Student: The target is a YCII-related domain-containing protein: MTQYLLAVHHSEDDETPSPDEMQKAYRQVDEFNKELQASGAWVFAGGLHPPSSATVVRSQGGDVLTTDGPFAETKEQLGGFWIIEVADLDAALSWAGKASAACMGPVEVRPFQEEPDA

The starting minibinder is: SEREREIERELREYAEELIEMLRDMQDEFGLSDEELEEAIDDLEEAVEEWLAGRRGSRMRRRAAERSPPVEKVVAMLANAAYRKYRHLLRR

The predicted pose of the binder on its target:
């Protein structure tokens, strides 16, 4: 079993959703989450606050520096994600297809590094 | 300027549409009447902070002080509103 990140990014170039589209996406994602949980593949999921809420912290030469805003000012910003645990990449891609349909947007799939046995 | 006033108008109109959706889905989101008003207040404050040129430091602090259902809804709506705002700025 391997854990995978299923990440949703938002682009400033994309049309913003109408309230009706948001209601539809909310309901579709809710149903997807229930299906994922029932399958036993659910590890964690969460939506993030807007990039304006971010802070970057750097430790340099014994100093701690903080900067308001996201790590990089880009058109693409992480909006939310799932962490799932499945047998292989093919299984993860299958779930990602359903996640993408539910949120009506692209989903990035990245495997987690394998953790040592505790 | 005329461009700035148009951005403000369009963003506030979009925020009002989101608020209408929030009221319509109050029960589905699991919000009490008080939690609904908290969510509306938080969204409106975030919008006004962005229009004033301020970063969302209050958003970060308020998230720690809200119930999970309020925090989740505000994050979702604020993300939508922020995307609209950035889109309008780039237009």
């Amino acid at each position: 079993m391997t854990q995978y990140l299923l990440a949703v990014h938002h682009s400033e170039d994309d049309e913003t959703p109408s309230p009706d589209e948001m209601q539809k996406a909310y309901r579709q994602v809710d149903e997807f989450n229930k299906e994922l949980q029932a399958s036993g593949a659910w590890v964690f999921a969460g939506g993030l606050h807007p990039p304006s809420s971010a802070t970057v912290v750097r430790s340099q030469g014994g100093d701690v520096l903080t900067t308001d805003g996201p790590f990089a000012e880009t058109k693409e910003q992480l909006g939310g994600f799932w962490i799932i645990e499945v047998a292989d990449l093919d299984a993860a891609l299958s779930w990602a297809g359903k996640a993408s349909a539910a949120c009506m947007g692209p989903v990035e799939v990245r495997p987690f590094q394998e953790e040592p046995d505790a | 300027s005329e461009r700035e006033r148009e951005i403000e108008r369009e963003l506030r109109e979009y925020a009002e549409e989101l608020i209408e959706m929030l009221r319509d889905m109050q029960d589905e989101f699991g919000l009490s009447d008080e939690e609904l008003e908290e969510a509306i207040d938080d969204l409106e404050e975030a919008v006004e902070e962005w229009l004033a040129g301020r970063r969302g430091s209050r958003m970060r602090r308020r998230a720690a002080e809200r119930s999970p259902p309020v925090e989740k809804v505000v994050a979702m709506l604020a993300n939508a509103a922020y995307r609209k705002y950035r889109h309008l700025l780039r237009r």

Tutor: Every structure and outcome here is a computed prediction, and none comes from an experiment.

Student: What happens with M25L and R60M in the binder?

Tutor: This variant ranks lower than the start, which remains the parent. L25 still touches target Q23 but loses Y26. M60 lies against target H49, P50 and S53, giving up arginine's backbone hydrogen bonds and its salt bridge to target D68. Either loss could be responsible.

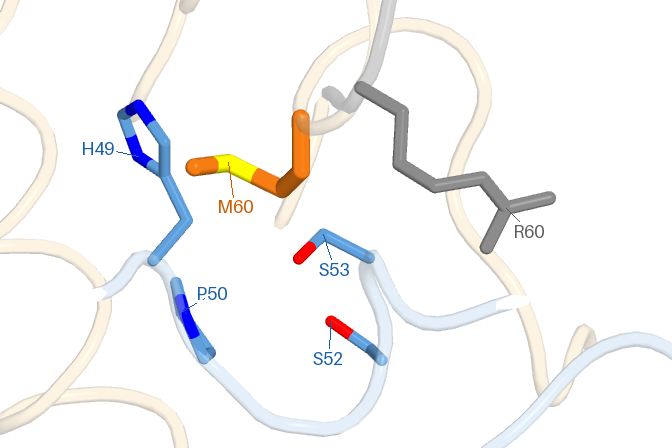
R60M near target H49, P50 and S53, with the old side chain overlaid in gray, the new one orange and target residues blue. The close-ups each come from a single predicted structure, whose polar contacts are dashed; the discussion ignores those that don't recur across predictions.

Student: And S57T with R83W?

Tutor: The pair ranks higher and becomes the parent. Position 57 has no steady contact either way. In helix 4, R83 meets only target H10, whereas W83 spreads across target H10, S11, E12, P51 and Q77. The broad ring probably repays the lost hydrogen bond to H10, though it isn't tested alone.

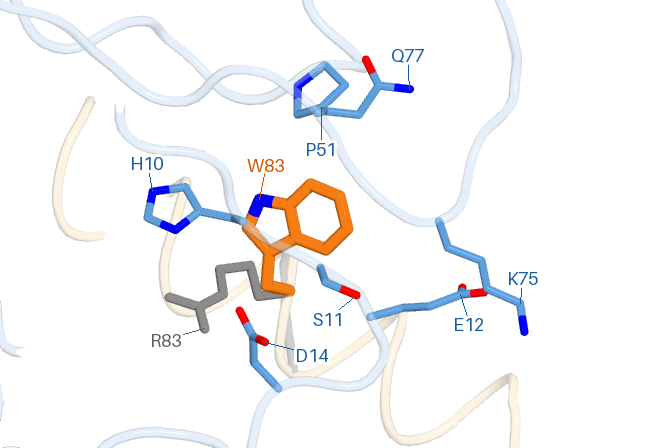
R83W among target H10, S11, E12, P51 and Q77.

Student: How about E28Y, A78W and H87L?

Tutor: They come out behind in the prediction. Y28 trades a salt bridge with target R27 for a hydrogen bond to target D30, and L87 cannot make histidine's bonds to the target backbone at E12 and D14. W78 adds contact with target H49, apparently too little to compensate.

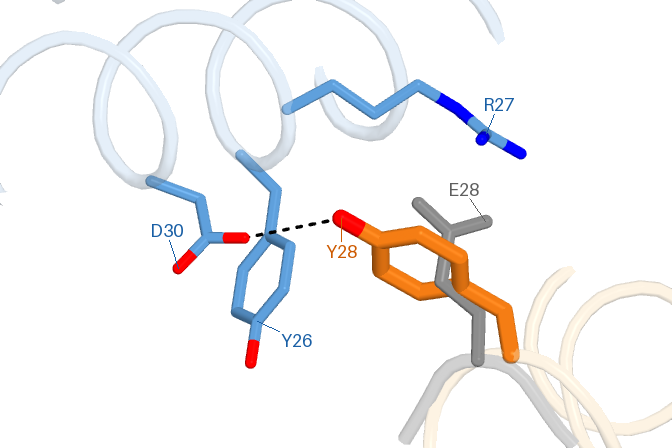
E28Y beside target Y26, R27 and D30.

Student: What do G56L and E71Q do?

Tutor: They come out ahead in the prediction, and both carry forward. In the parent, loop residue G56 has no stable contact. L56 rests on target P50, S52 and S53, with a hydrogen bond between its backbone and that of S52. This plausibly outweighs Q71 losing the hydrogen bond to target H49.

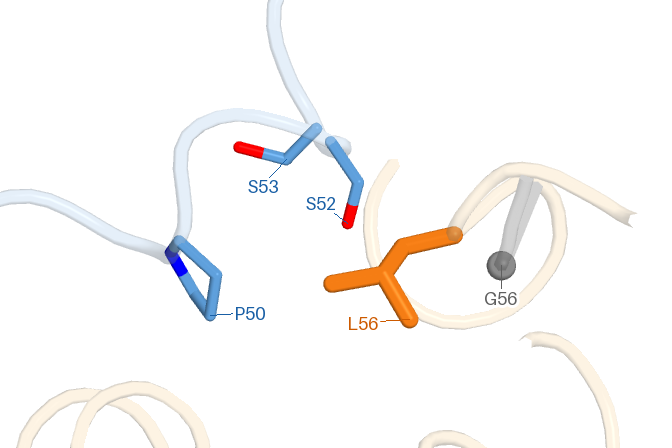
G56L with target P50, S52 and S53.

Student: Suppose E28Y is paired with W83H?

Tutor: That ranks lower. Y28 again forfeits the salt bridge to target R27. H83 hydrogen-bonds to target S11, D14 and T16 but abandons tryptophan's wide footprint, suggesting that coverage matters more here than extra polar bonds.

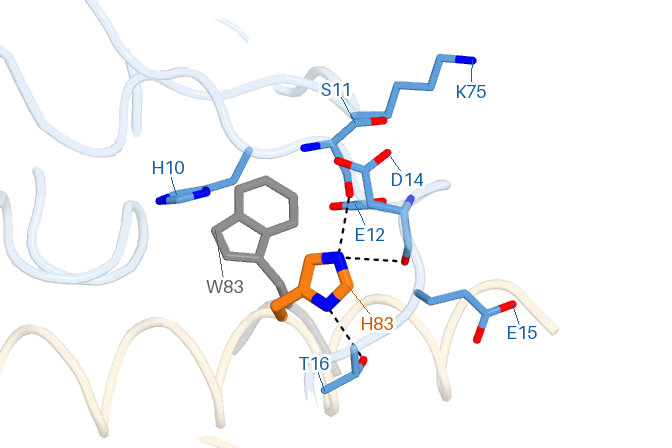
W83H near target H10, S11, E12, D14 and T16.

Student: What about N79T and W83L?

Tutor: The variant falls far behind in the prediction. T79 loses asparagine's hydrogen bond to the backbone of target L48 and its contact with target P50. L83 reaches only target H10 and E12. Two neighboring anchors on helix 4 seem to weaken together.

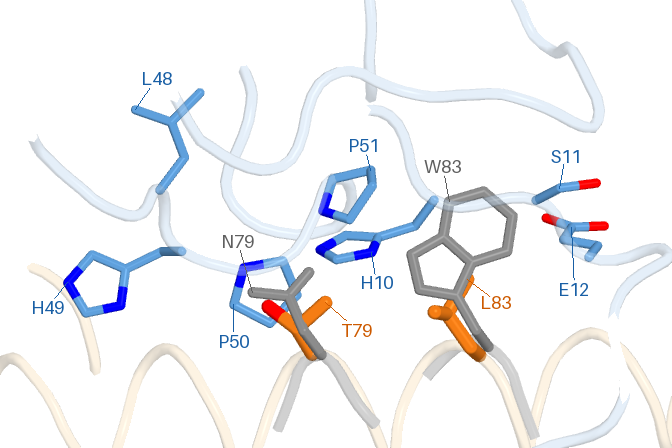
W83L and N79T with target H10, E12, L48 and P50.

Student: How do Y14W and R60D fare?

Tutor: They rank far lower. W14 loses tyrosine's contact with target T16 and its bond to the backbone of target P17. D60 touches only target H49, and puts a negative charge where arginine pairs with the acidic target D68, which may add repulsion.

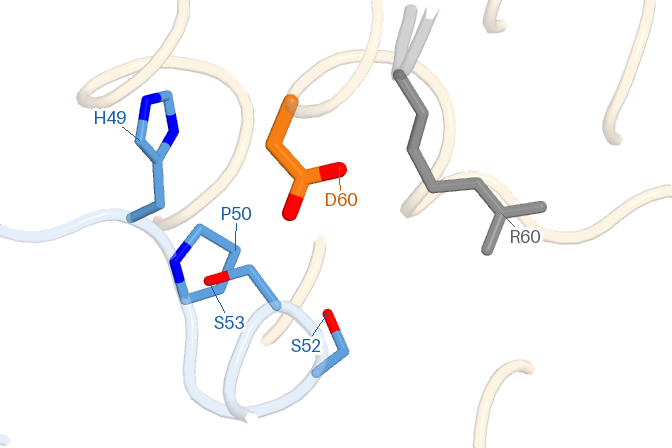
R60D near target H49, P50, S52 and S53, with the old binder overlaid on the new pose.

Student: And R55L, A63I, A78R and Y82D together?

Tutor: This set ranks far lower, and the prediction cannot place the binder reliably, so only the old contacts offer clues. R55 forms a salt bridge with target E73, Y82 covers target P50 through S52, A78 touches P50, and A63 grazes target H49. Placing charges against the nonpolar prolines may be costly, but no single cause can be separated out.

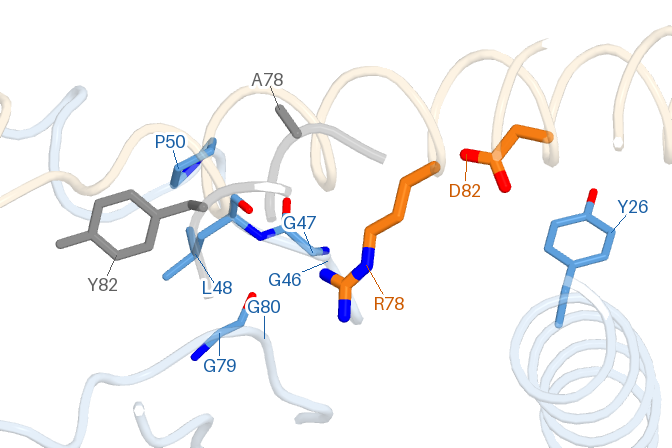
Y82D and A78R laid onto the parent's pose, with target Y26, G47, L48 and P50.

Student: What comes of Y14F, L56R and A80V?

Tutor: They come out behind in the prediction. F14 lacks the hydroxyl that bonds to the backbone of target P17. R56 leaves the patch around target S52 to pair with target D68, while binder R60 loses that same salt bridge. V80 adds a contact with target P17, evidently without rescuing the variant.

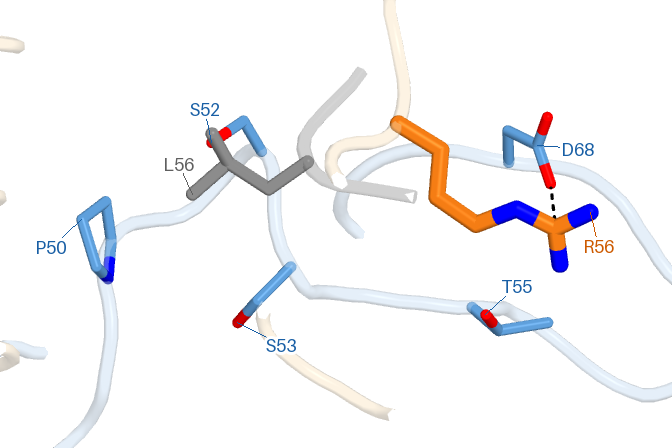
L56R with target P50, S52, S53 and D68.

Student: What if M25L comes with A75M?

Tutor: The result ranks far lower. L25 again loses target Y26. M75 extends beyond target H49 to G47 and L48, yet binder M21 and E28 shed contacts. Bulk at 75 may disturb how helix 1 sits.

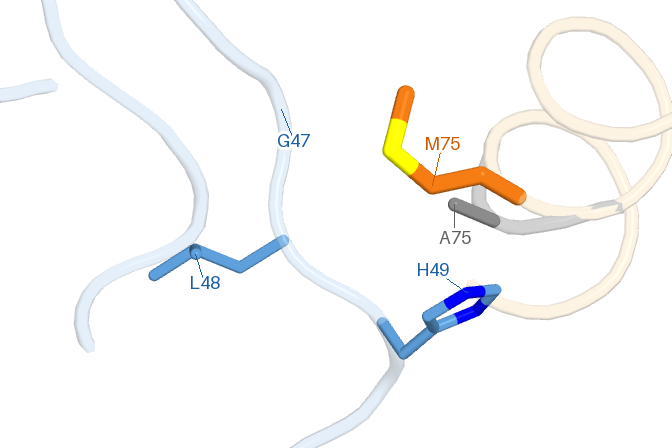
A75M beside target G47, L48 and H49.

Student: How about F29M, K84H and H87S?

Tutor: This variant ranks higher and is the new parent. M29 preserves contact with target Y26, and H84 adds a hydrogen bond to target T16, which lysine only touches. That bond may help, but S87 loses its bonds to the target backbone and binder L56 loses some packing, so the contacts explain the gain only partly.

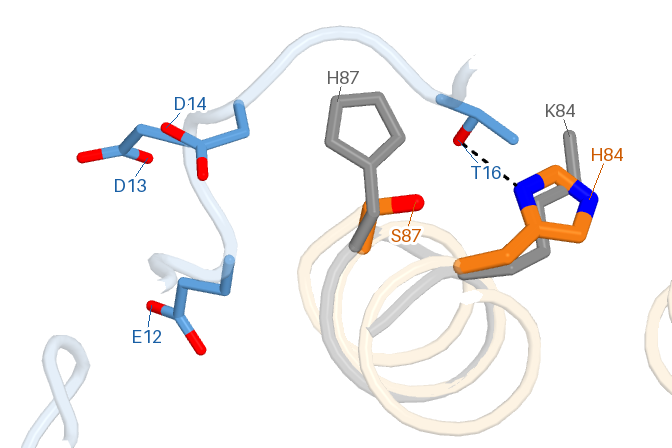
H87S and K84H near target E12, D13, D14 and T16.

Student: And D24N, R55S and A80P?

Tutor: They land far behind in the prediction, with no dependable bound arrangement. In the parent, D24 only brushes target Q23, R55 lies against target D68, and A80 meets target M22. Proline could distort helix 4, and serine lacks arginine's reach.

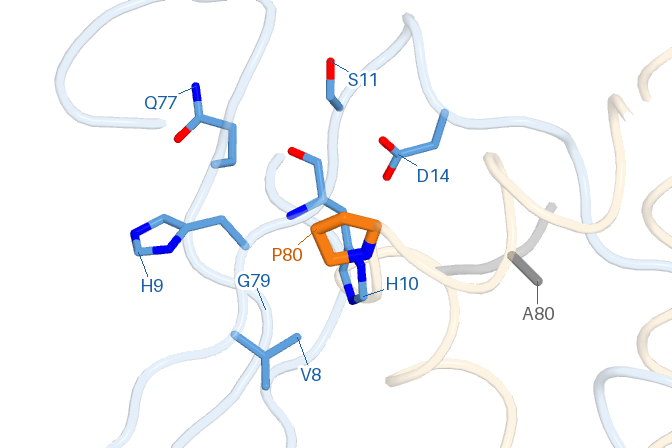
A80P laid onto the parent's pose, with target H9, H10, S11 and Q77.

Student: What do A75Y and N79R give?

Tutor: A variant that ranks lower. Y75 shifts from target H49 to target G47, L48 and G79. Binder R79 hydrogen-bonds to target H10, but lacks asparagine's bond to the backbone of target L48. These two large side chains, a helical turn apart, may compete for room.

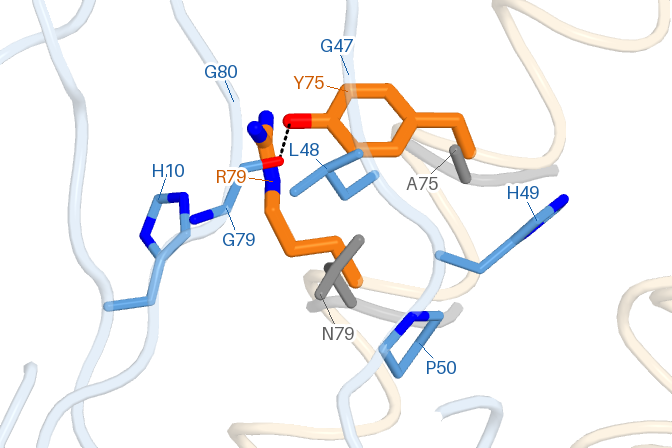
A75Y and N79R among target H10, G47, L48, H49 and G79.

Student: What about M76L with R86A?

Tutor: In the prediction, it comes out behind. M76 spans target M22 and Y26, while the shorter, branched leucine reaches only M22. A86 gives up a salt bridge to target E12 and a backbone bond to target T74. Both losses plausibly matter.

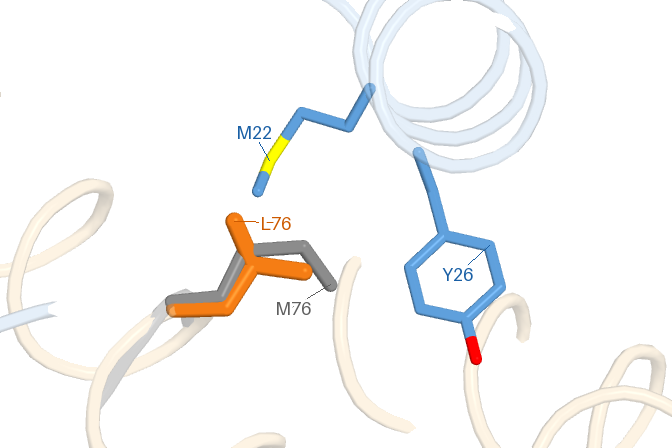
M76L beside target M22 and Y26.

Student: How do E17Q, D24Q, E28K and A75L do?

Tutor: Together they rank far lower. Binder positions 17 and 24 stay at the fringe. K28 reverses the charge facing target R27 and loses that contact. L75 reaches target G47 and L48 while helix 1 loses packing, echoing the variant with methionine there.

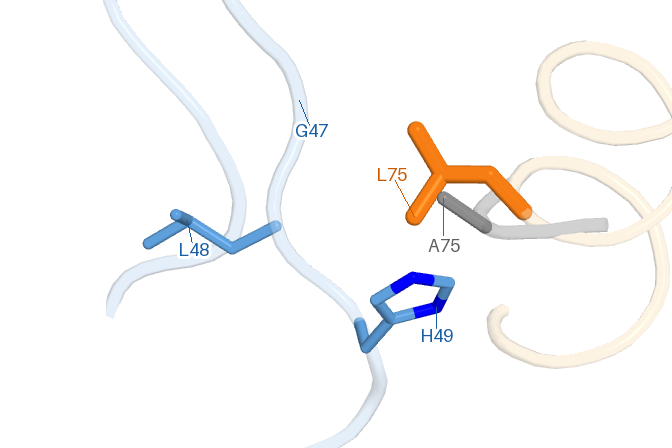
A75L with target G47, L48 and H49.

Student: And N79I with R90T?

Tutor: That pair comes out far behind in the prediction. I79 still touches target H10 and P50, but its hydrocarbon side chain cannot hydrogen-bond to target L48. T90 keeps touching target E12 but loses the salt bridge to D13. With packing largely preserved, the missing polar interactions are the likely cause.

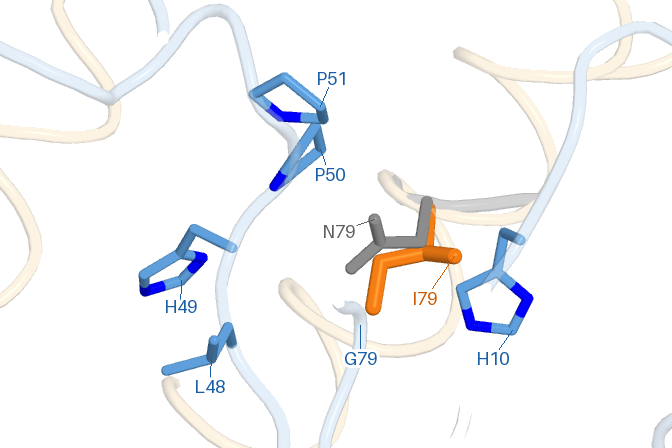
N79I near target H10, L48 and P50.

Student: What happens with E17S, R60V, A78G and N79R?

Tutor: The variant ranks higher, and all four substitutions are kept. This time R79 retains the backbone bond to target L48 and lies against target P50 and G79, perhaps because the binder's small A75 and G78 leave room. V60 moves onto target H49, while binder R55 takes over R60's bonds to target T55 and D68. That handover may explain why R60 is dispensable here. S17 and G78 scarcely reach the target.

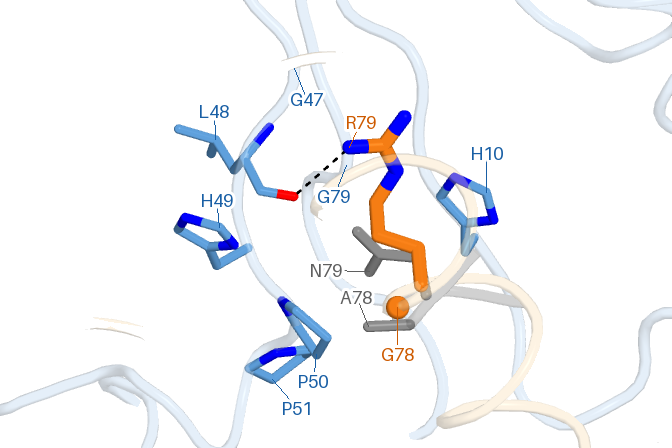
N79R and A78G with target H10, L48, P50 and G79.

Student: What about L18P and R55E?

Tutor: They rank far lower, and no trustworthy pose emerges. L18 only grazes target M22, but proline could disrupt helix 1. E55 replaces an arginine bonded to target S53, A54, T55 and D68 with a charge likely to repel D68.

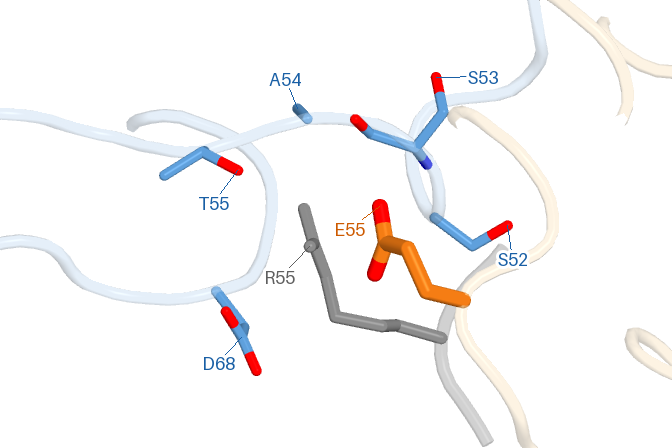
R55E laid onto the parent's pose, near target S53, A54, T55 and D68.

Student: Which design is best overall?

Tutor: The parent carrying E17S, F29M, G56L, S57T, R60V, E71Q, A78G, N79R, R83W, K84H and H87S. It ranks far higher than the start, and its interface is predicted with confidence. Its sequence is: SEREREIERELREYAESLIEMLRDMQDEMGLSDEELEEAIDDLEEAVEEWLAGRRLTRMVRRAAERSPPVQKVVAMLGRAAYWHYRSLLRR

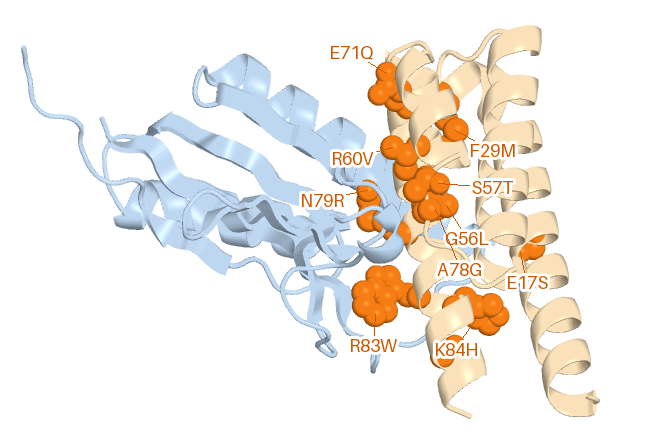
The final complex, with the target pale blue, the binder pale orange and side chains that differ from the start as orange spheres.

Student: So what does this target want from a binder?

Tutor: Because the substitutions come in groups, each preference is an inference. On helix 4, the predictions favor tryptophan at 83 across target H10 to E12, a hydrogen-bond donor at 79 that reaches the backbone of target L48, and a small residue at 75. Binder Y82 covers target P50 to S52, H84 bonds to target T16, and arginines at 86 and 90 meet the acidic target E12 and D13.

In the binder's loop, they favor arginine at 55 near target D68 and leucine at 56 against target S52. Flexible methionines at 21, 25, 29 and 76 suit the target helix around M22 and Y26, flanked by binder Y14 bonding to target P17 and binder E28 pairing with target R27.

The predictions disfavor bulk at 75, smaller side chains at 83, lost contact with target Y26, charge reversals at 28, 55 or 60, and prolines within the binder's helices.